Client: The target is the C-terminal domain-containing protein of the ABC transporter Uup, from Anaerolineae, and the binder is a nanobody.

Target sequence: MADKSSDSYDKVRLYRELVLKYEEIDAEIDALIMAVSGAPDKLSSTERDRYRELARRRDELQNEMRWLEQQLMGEDDPDKTE

Starting nanobody: QVQLVESGGGSVQAGGSLRLSCAASGYTFSILKMGWFRQAPGKEREGVAALATGSGRTYYADSVKGRFTVSLDNAKNTVYLQMNSLKPEDTALYYCAARVNTGYGYLIPDNYDYWGQGTQVTVSA

Structure prediction before any mutation:
Amino acid sequence: MADKSSDSYDKVRLYRELVLKYEEIDAEIDALIMAVSGAPDKLSSTERDRYRELARRRDELQNEMRWLEQQLMGEDDPDKTE
Amino acid sequence: QVQLVESGGGSVQAGGSLRLSCAASGYTFSILKMGWFRQAPGKEREGVAALATGSGRTYYADSVKGRFTVSLDNAKNTVYLQMNSLKPEDTALYYCAARVNTGYGYLIPDNYDYWGQGTQVTVSA
Repeated sequence: MADKSSDSYDKVRLYRELVLKYEEIDAEIDALIMAVSGAPDKLSSTERDRYRELARRRDELQNEMRWLEQQLMGEDDPDKTE
Repeated sequence: QVQLVESGGGSVQAGGSLRLSCAASGYTFSILKMGWFRQAPGKEREGVAALATGSGRTYYADSVKGRFTVSLDNAKNTVYLQMNSLKPEDTALYYCAARVNTGYGYLIPDNYDYWGQGTQVTVSA
């Protein structure tokens, strides 16, 4: 039977992997925006479509990361049983 | 909730160096980026340097590239800004900021969620 310590280790590892994927997408978004001097309203129609797709993927990753953060906080302070 | 406390500001002659520190406390696990921003009197707050906390990737404003270095000590939850070859135009109130939410750009103040009180840097000619 897997204990909670083993589950926490797996969730921390998954979280770190998600952060790195998030940062890859975030860096692509930054490169796109910086090509127009930081003015996203100057993106072409094609660039805006790419931005929206990248942002959607980044949002999905952040949602999963947010869920894991809450799981890890609960495990670190389980129902305040102190 | 994240709290940020800057230190290390002061007065220095042009060509000099200063090192700013920003200690983060509270729920720091969720911080995705940390950055340094500055605001001179009568000007908009502008990004100086930023760091992605996972990979350590850094970003710099063109005006400070080659002179400033941002770094992170994860064990102390502290980000540093090493400022070399300082110029009078670097005079400003320097702020530390942390980002926990989605946005774009590394040096855009509106995309940062938590802010310190600021530390003054004054560079005399």

What is the site like?

Consultant: It is a helical surface mixing charged and hydrophobic side chains. All structures and binding effects here are computed, not measured. Numbering is sequential along each chain, not an antibody scheme. Each mutant is built on the best nanobody so far, the template, and compared with it.

Client: Describe the change in predicted affinity from Y to M at position 59.

Consultant: Predicted affinity holds about steady, so the template stays. A flexible thioether replaces an aromatic ring in CDR2, but neither version docks reliably enough to interpret contacts.

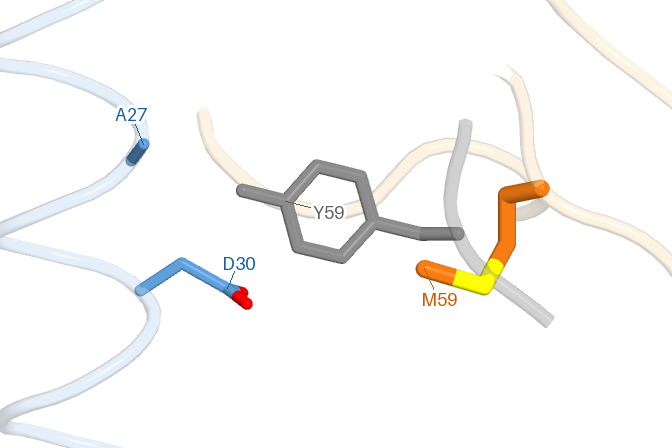
Y to M at position 59 near target A27 and D30, with the old side chain gray, the new one orange and target residues blue. Only one of the repeated predictions is pictured each time, with dashes for its possible hydrogen bonds; the text goes by what most predictions agree on, which may be fewer bonds.

Client: Would F to W at position 29 and Y to W at position 104 compromise the binder's hold?

Consultant: Yes, the predicted hold weakens. Both substitutions enlarge aromatic side chains, in CDR1 and CDR3 respectively. The placement remains uncertain, so contacts cannot explain the drop.

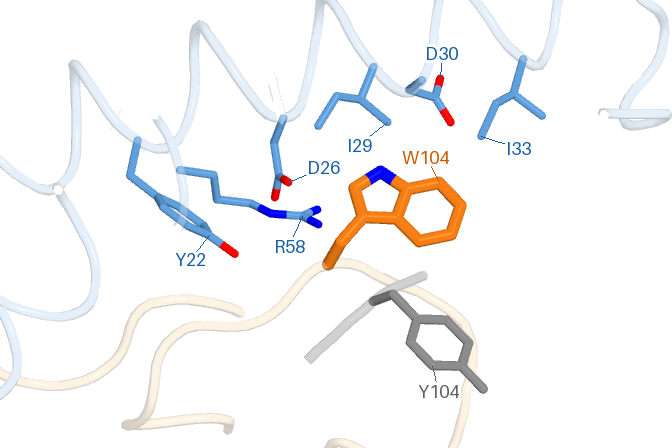
Y to W at position 104 near target I29, I33 and R58, with the old binder laid onto the new pose.

Client: Does binding get worse or better with K to R at position 33 and R to H at position 99?

Consultant: Better, by prediction, and this becomes the template. The nanobody now adopts a defined pose, with R33 in CDR1 forming a salt bridge to target D26, despite the like charge of target R58 nearby. H99 in CDR3 makes no consistent contact. Arginine's broad charged tip may suit the aspartate, and shedding charge at position 99 may ease repulsion, but neither substitution is isolated.

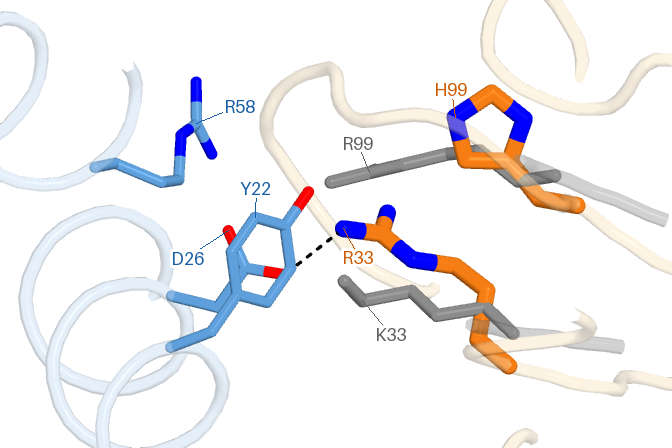
K to R at position 33 and R to H at position 99, with target Y22, D26 and R58.

Client: Would Y to R at position 27 and Y to G at position 106 leave it binding any differently?

Consultant: Yes, it is predicted to bind far more weakly. In the template, Y27 in CDR1 rests against target M73, while Y106 in CDR3 lies along target D26 and D30, hydrogen bonding to both. The mutant lacks both rings and has no dependable pose; either loss could be responsible.

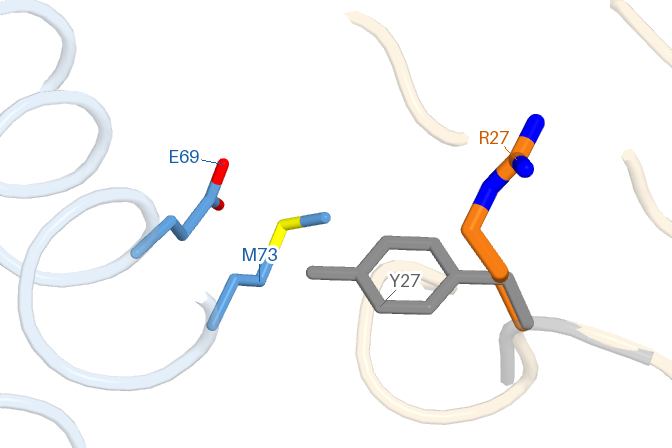
Y to R at position 27 near target E69 and M73, with the mutant laid onto the template's pose.

Client: Is the version with G to A at position 54 and N to L at position 101 a better binder?

Consultant: No, it is predicted to be far poorer, with no clear docking position. The template's G54 in CDR2 makes a backbone hydrogen bond to target E23, and its N101 in CDR3 hydrogen bonds to target Q62 and R66. A methyl may crowd that close backbone approach, and leucine's side chain cannot hydrogen bond.

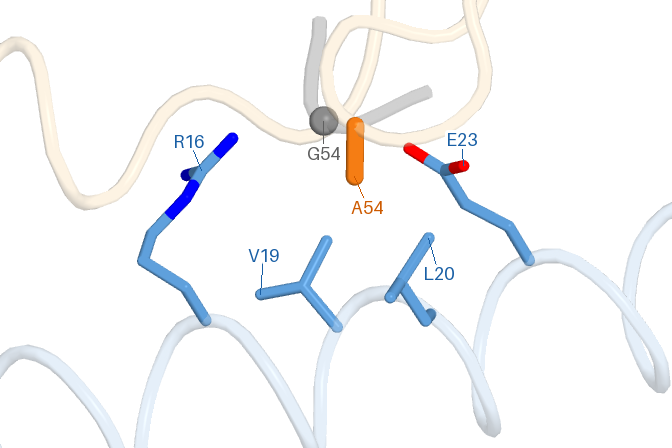
G to A at position 54, with target V19, L20 and E23.

Client: What happens to predicted affinity with N to L at position 101, G to R at position 103 and P to T at position 109?

Consultant: It falls sharply, and the pose becomes uncertain. Besides removing the binder's N101 amide, these CDR3 substitutions put a positive side chain where the G103 backbone bonds to target R58, possibly causing repulsion. Binder P109 has no stable contact to lose, though it may shape the loop.

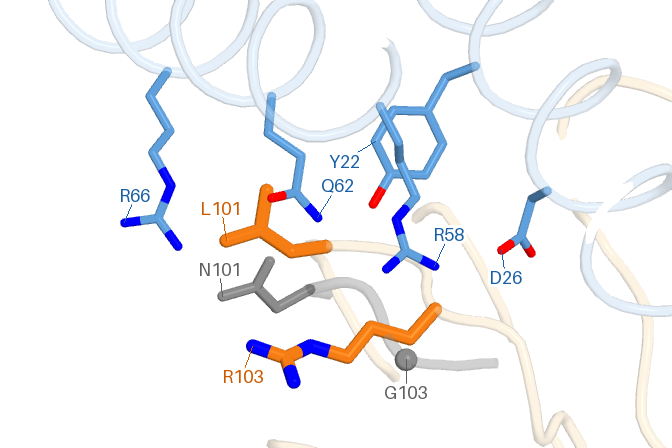
N to L at position 101 and G to R at position 103, with target R58, Q62 and R66.

Client: Would N to W at position 101 alone compromise the hold?

Consultant: Yes, severely, according to the prediction. The amide that bonds to target Q62 and R66 is gone, and no convincing pose remains. This single substitution suggests that a bulky ring fits poorly among those polar partners.

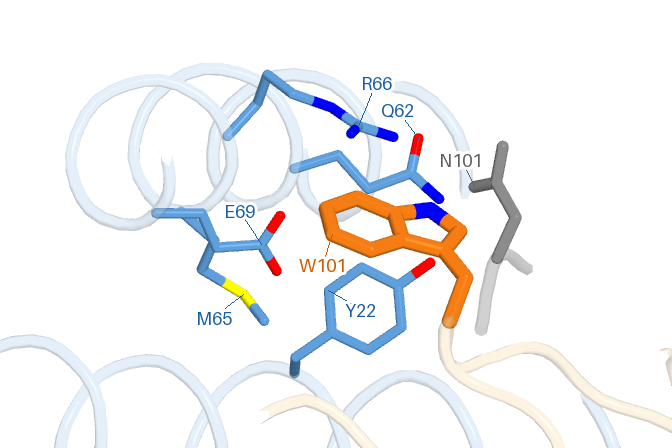
N to W at position 101, with target Q62, M65 and R66.

Client: Is binding worse or better with Y to S at position 27, Y to R at position 104 and Y to G at position 106?

Consultant: Much worse, as modelled. The template's Y27 covers target M73, its Y104 meets target I33 and P40, and its Y106 engages target D26 and D30. Stripping so much aromatic surface plausibly explains why the mutant finds no settled position.

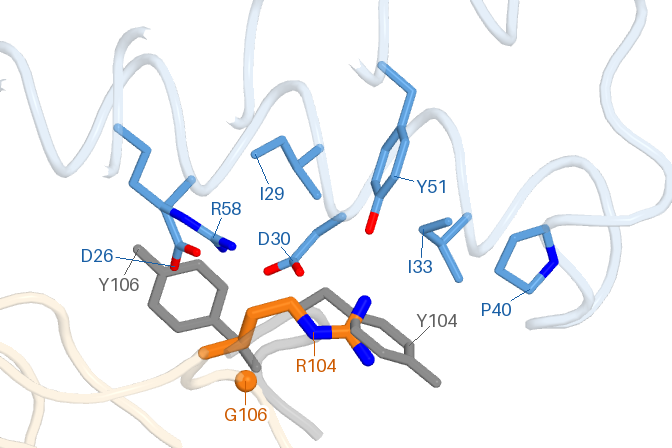
Y to R at position 104 and Y to G at position 106, with target D26, D30, I33 and P40.

Client: Would T to G at position 102 make it bind any differently?

Consultant: Yes, more strongly in the prediction, and this is the new template. In CDR3, T102 makes a backbone hydrogen bond to target Y22, whereas G102 only grazes target Y22 and R58. The contacts do not explain the gain.

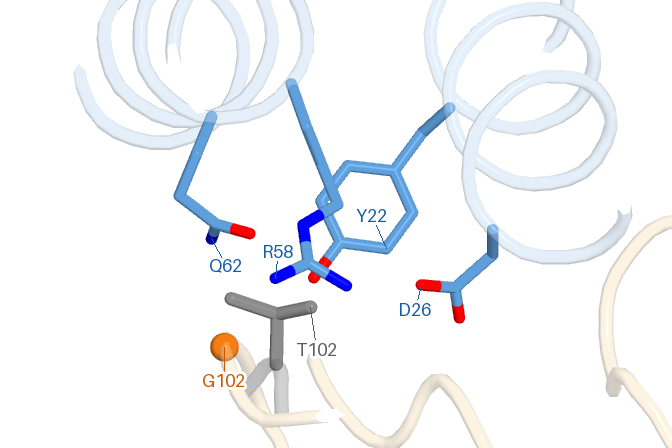
T to G at position 102, with target Y22, R58 and Q62.

Client: Does Y to I at position 106 make a better binder?

Consultant: No, they are predicted to be on par, so the template keeps tyrosine. Isoleucine gives up the contacts with target D26 but retains the packing and backbone hydrogen bond at target D30. Elsewhere, binder H99 gains a hydrogen bond to target Y22, binder R33 is no longer close to target R58, and binder Y59 leaves target D30. Gains and losses may cancel.

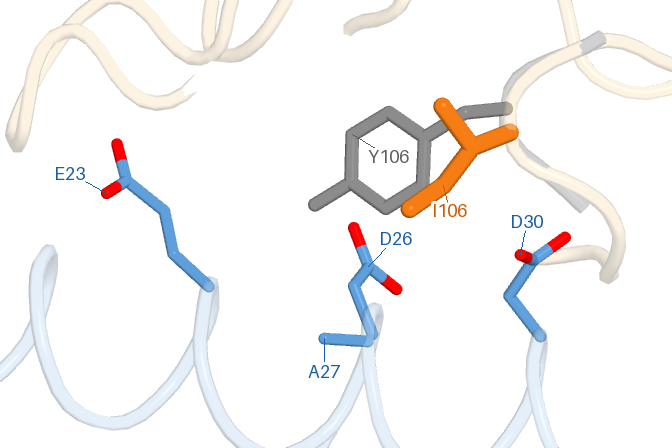
Y to I at position 106, with target D26, A27 and D30.

Client: Describe the effect of F to Y at position 29, G to S at position 54 and N to K at position 101.

Consultant: Predicted affinity falls steeply. Binder Y29 stays against target Y15 but trades target E69 for L72. Binder S54 keeps the backbone bond to target E23 and adds contact with target V19 and L20. Binder K101 only brushes target Q62, where asparagine sits snugly. Lysine may be unwelcome near the target's arginines, but these modest contact changes hardly explain so large a drop.

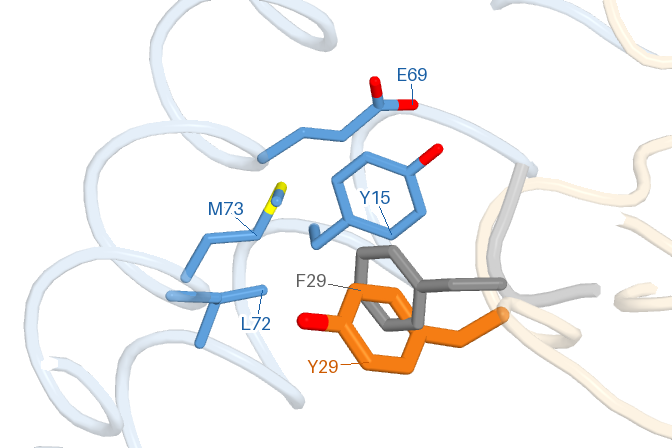
F to Y at position 29, with target Y15, E69 and L72.

Client: Would G to T at position 102, Y to I at position 106 and N to S at position 111 compromise the hold?

Consultant: Unlikely; the hold is predicted to tighten, and this becomes the template. Binder I106 lies against target A27 and D30, keeping its backbone bond, while binder T102 skims target R58. Position 111, also in CDR3, has no lasting contact either way. Binder H99 now touches and hydrogen bonds to target Y22, binder Y104 shifts from target I33 and P40 to I29, and binder Y59 leaves target D30. The loop may seat better, but the credit belongs to the combination.

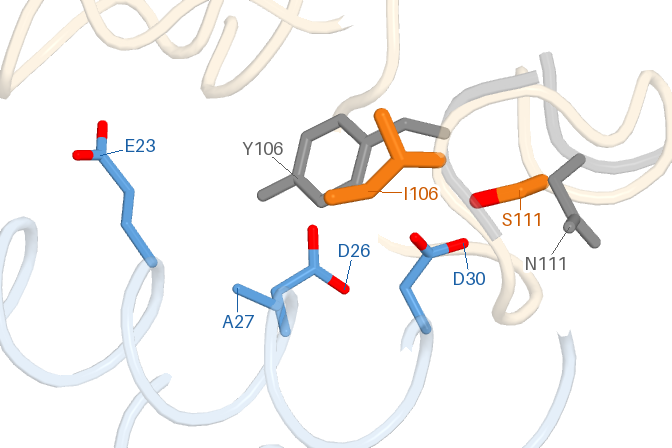
Y to I at position 106 and N to S at position 111, with target D26, A27 and D30.

Client: Does binding get worse or better with S to L at position 30?

Consultant: Far worse, by prediction. In CDR1, S30 scarcely reaches target E69, whereas leucine presses against it, and binder I108 loses contact with target M34. Covering a carboxylate with a hydrophobic group is probably costly and may tilt the binder.

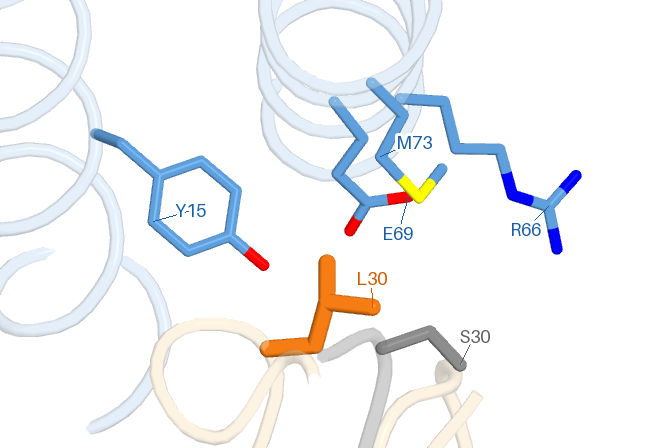
S to L at position 30, with target Y15, R66 and E69.

Client: Would G to D at position 54, S to L at position 55 and Y to F at position 104 change binding?

Consultant: Yes, it is expected to be far weaker, and the pose is unresolved. The template's G54 and S55 both hydrogen bond to target E23; aspartate may repel that glutamate, and leucine removes a bonding hydroxyl. Binder Y104, against target I29, A55 and R58, loses only its hydroxyl, with no separable effect.

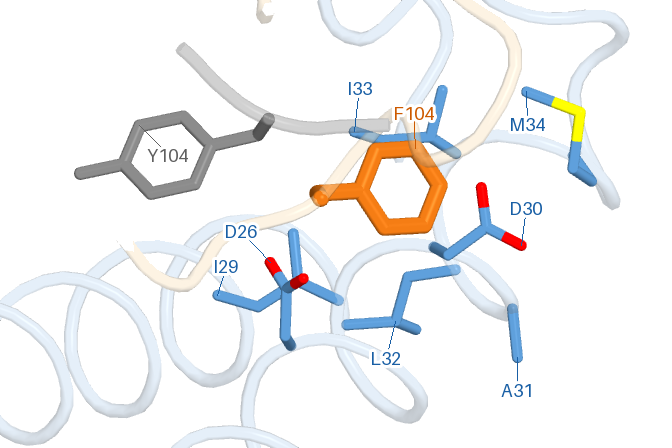
Y to F at position 104 near target I29, D30 and I33, with the mutant laid onto the template's pose.

Client: Is the mutant with S to L at position 30 and I to Y at position 106 a better binder?

Consultant: No, it is a much poorer one as computed, and no longer docks convincingly. The template's S30 sits lightly by target E69, and its I106 meets target A27 and D30. Leucine is the likelier cause, since it hurts alone and earlier templates accommodate Y106.

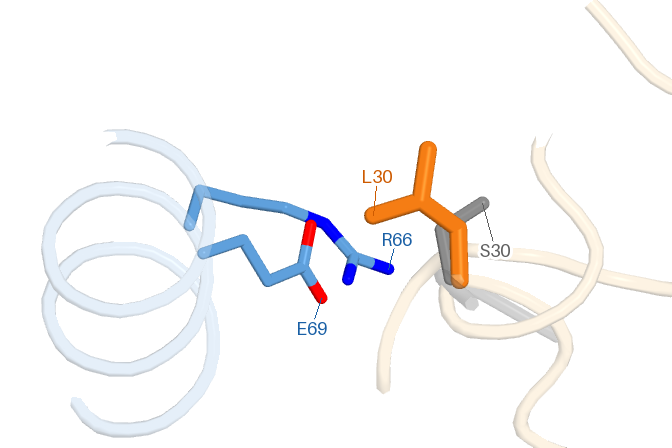
S to L at position 30 near target R66 and E69, with the mutant laid onto the template's pose.

Client: How does predicted affinity respond to F to S at position 29, T to S at position 53 and G to R at position 54?

Consultant: It falls heavily, leaving no reliable placement. The template's F29 nestles against target Y15 and E69, its T53 just reaches target E23, and its G54 backbone bonds to that glutamate. Losing the ring or crowding CDR2 could each contribute.

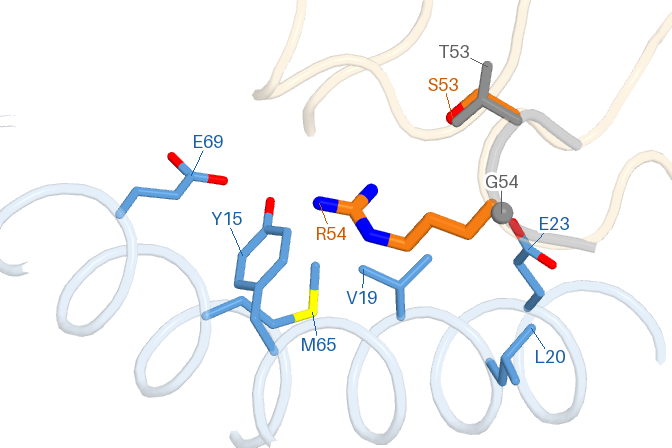
G to R at position 54 and T to S at position 53 near target V19, L20 and E23, with the mutant laid onto the template's pose.

Client: Which design is best overall?

Consultant: The one carrying K to R at position 33, R to H at position 99, Y to I at position 106 and N to S at position 111, with position 102 back to threonine. It is predicted to bind far better than the start, through a confidently modelled interface.

Its sequence: QVQLVESGGGSVQAGGSLRLSCAASGYTFSILRMGWFRQAPGKEREGVAALATGSGRTYYADSVKGRFTVSLDNAKNTVYLQMNSLKPEDTALYYCAAHVNTGYGILIPDSYDYWGQGTQVTVSA

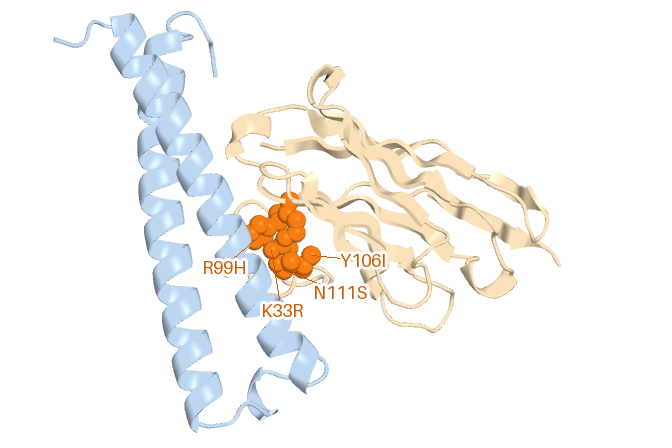
The final complex, with the target pale blue, the binder pale orange and side chains that differ from the start as orange spheres.

Client: What does this target want from a binder?

Consultant: The predictions favor well-placed polar contacts flanked by hydrophobic packing. On the polar side, binder R33 pairs with target D26, and binder H99 with target Y22. The binder's small G54 and S55 bond to target E23, while its compact N101 meets target Q62 and, with binder G103, offers backbone bonds to target R58.

For packing, the favored design keeps aromatic rings at positions 27, 29 and 104, against target M73, Y15 and I29 respectively. Binder L32 covers target V19, Y22 and M65, and binder I108 meets target M34, though neither is varied here. Position 106 accepts tyrosine or isoleucine beside target D30.

The clearest things to avoid in the binder are leucine at position 30 and tryptophan at position 101, each very damaging alone in the predictions. Every mutant replacing G54 or N101, or placing glycine at position 106, also fares far worse, though most of that evidence comes from combined substitutions.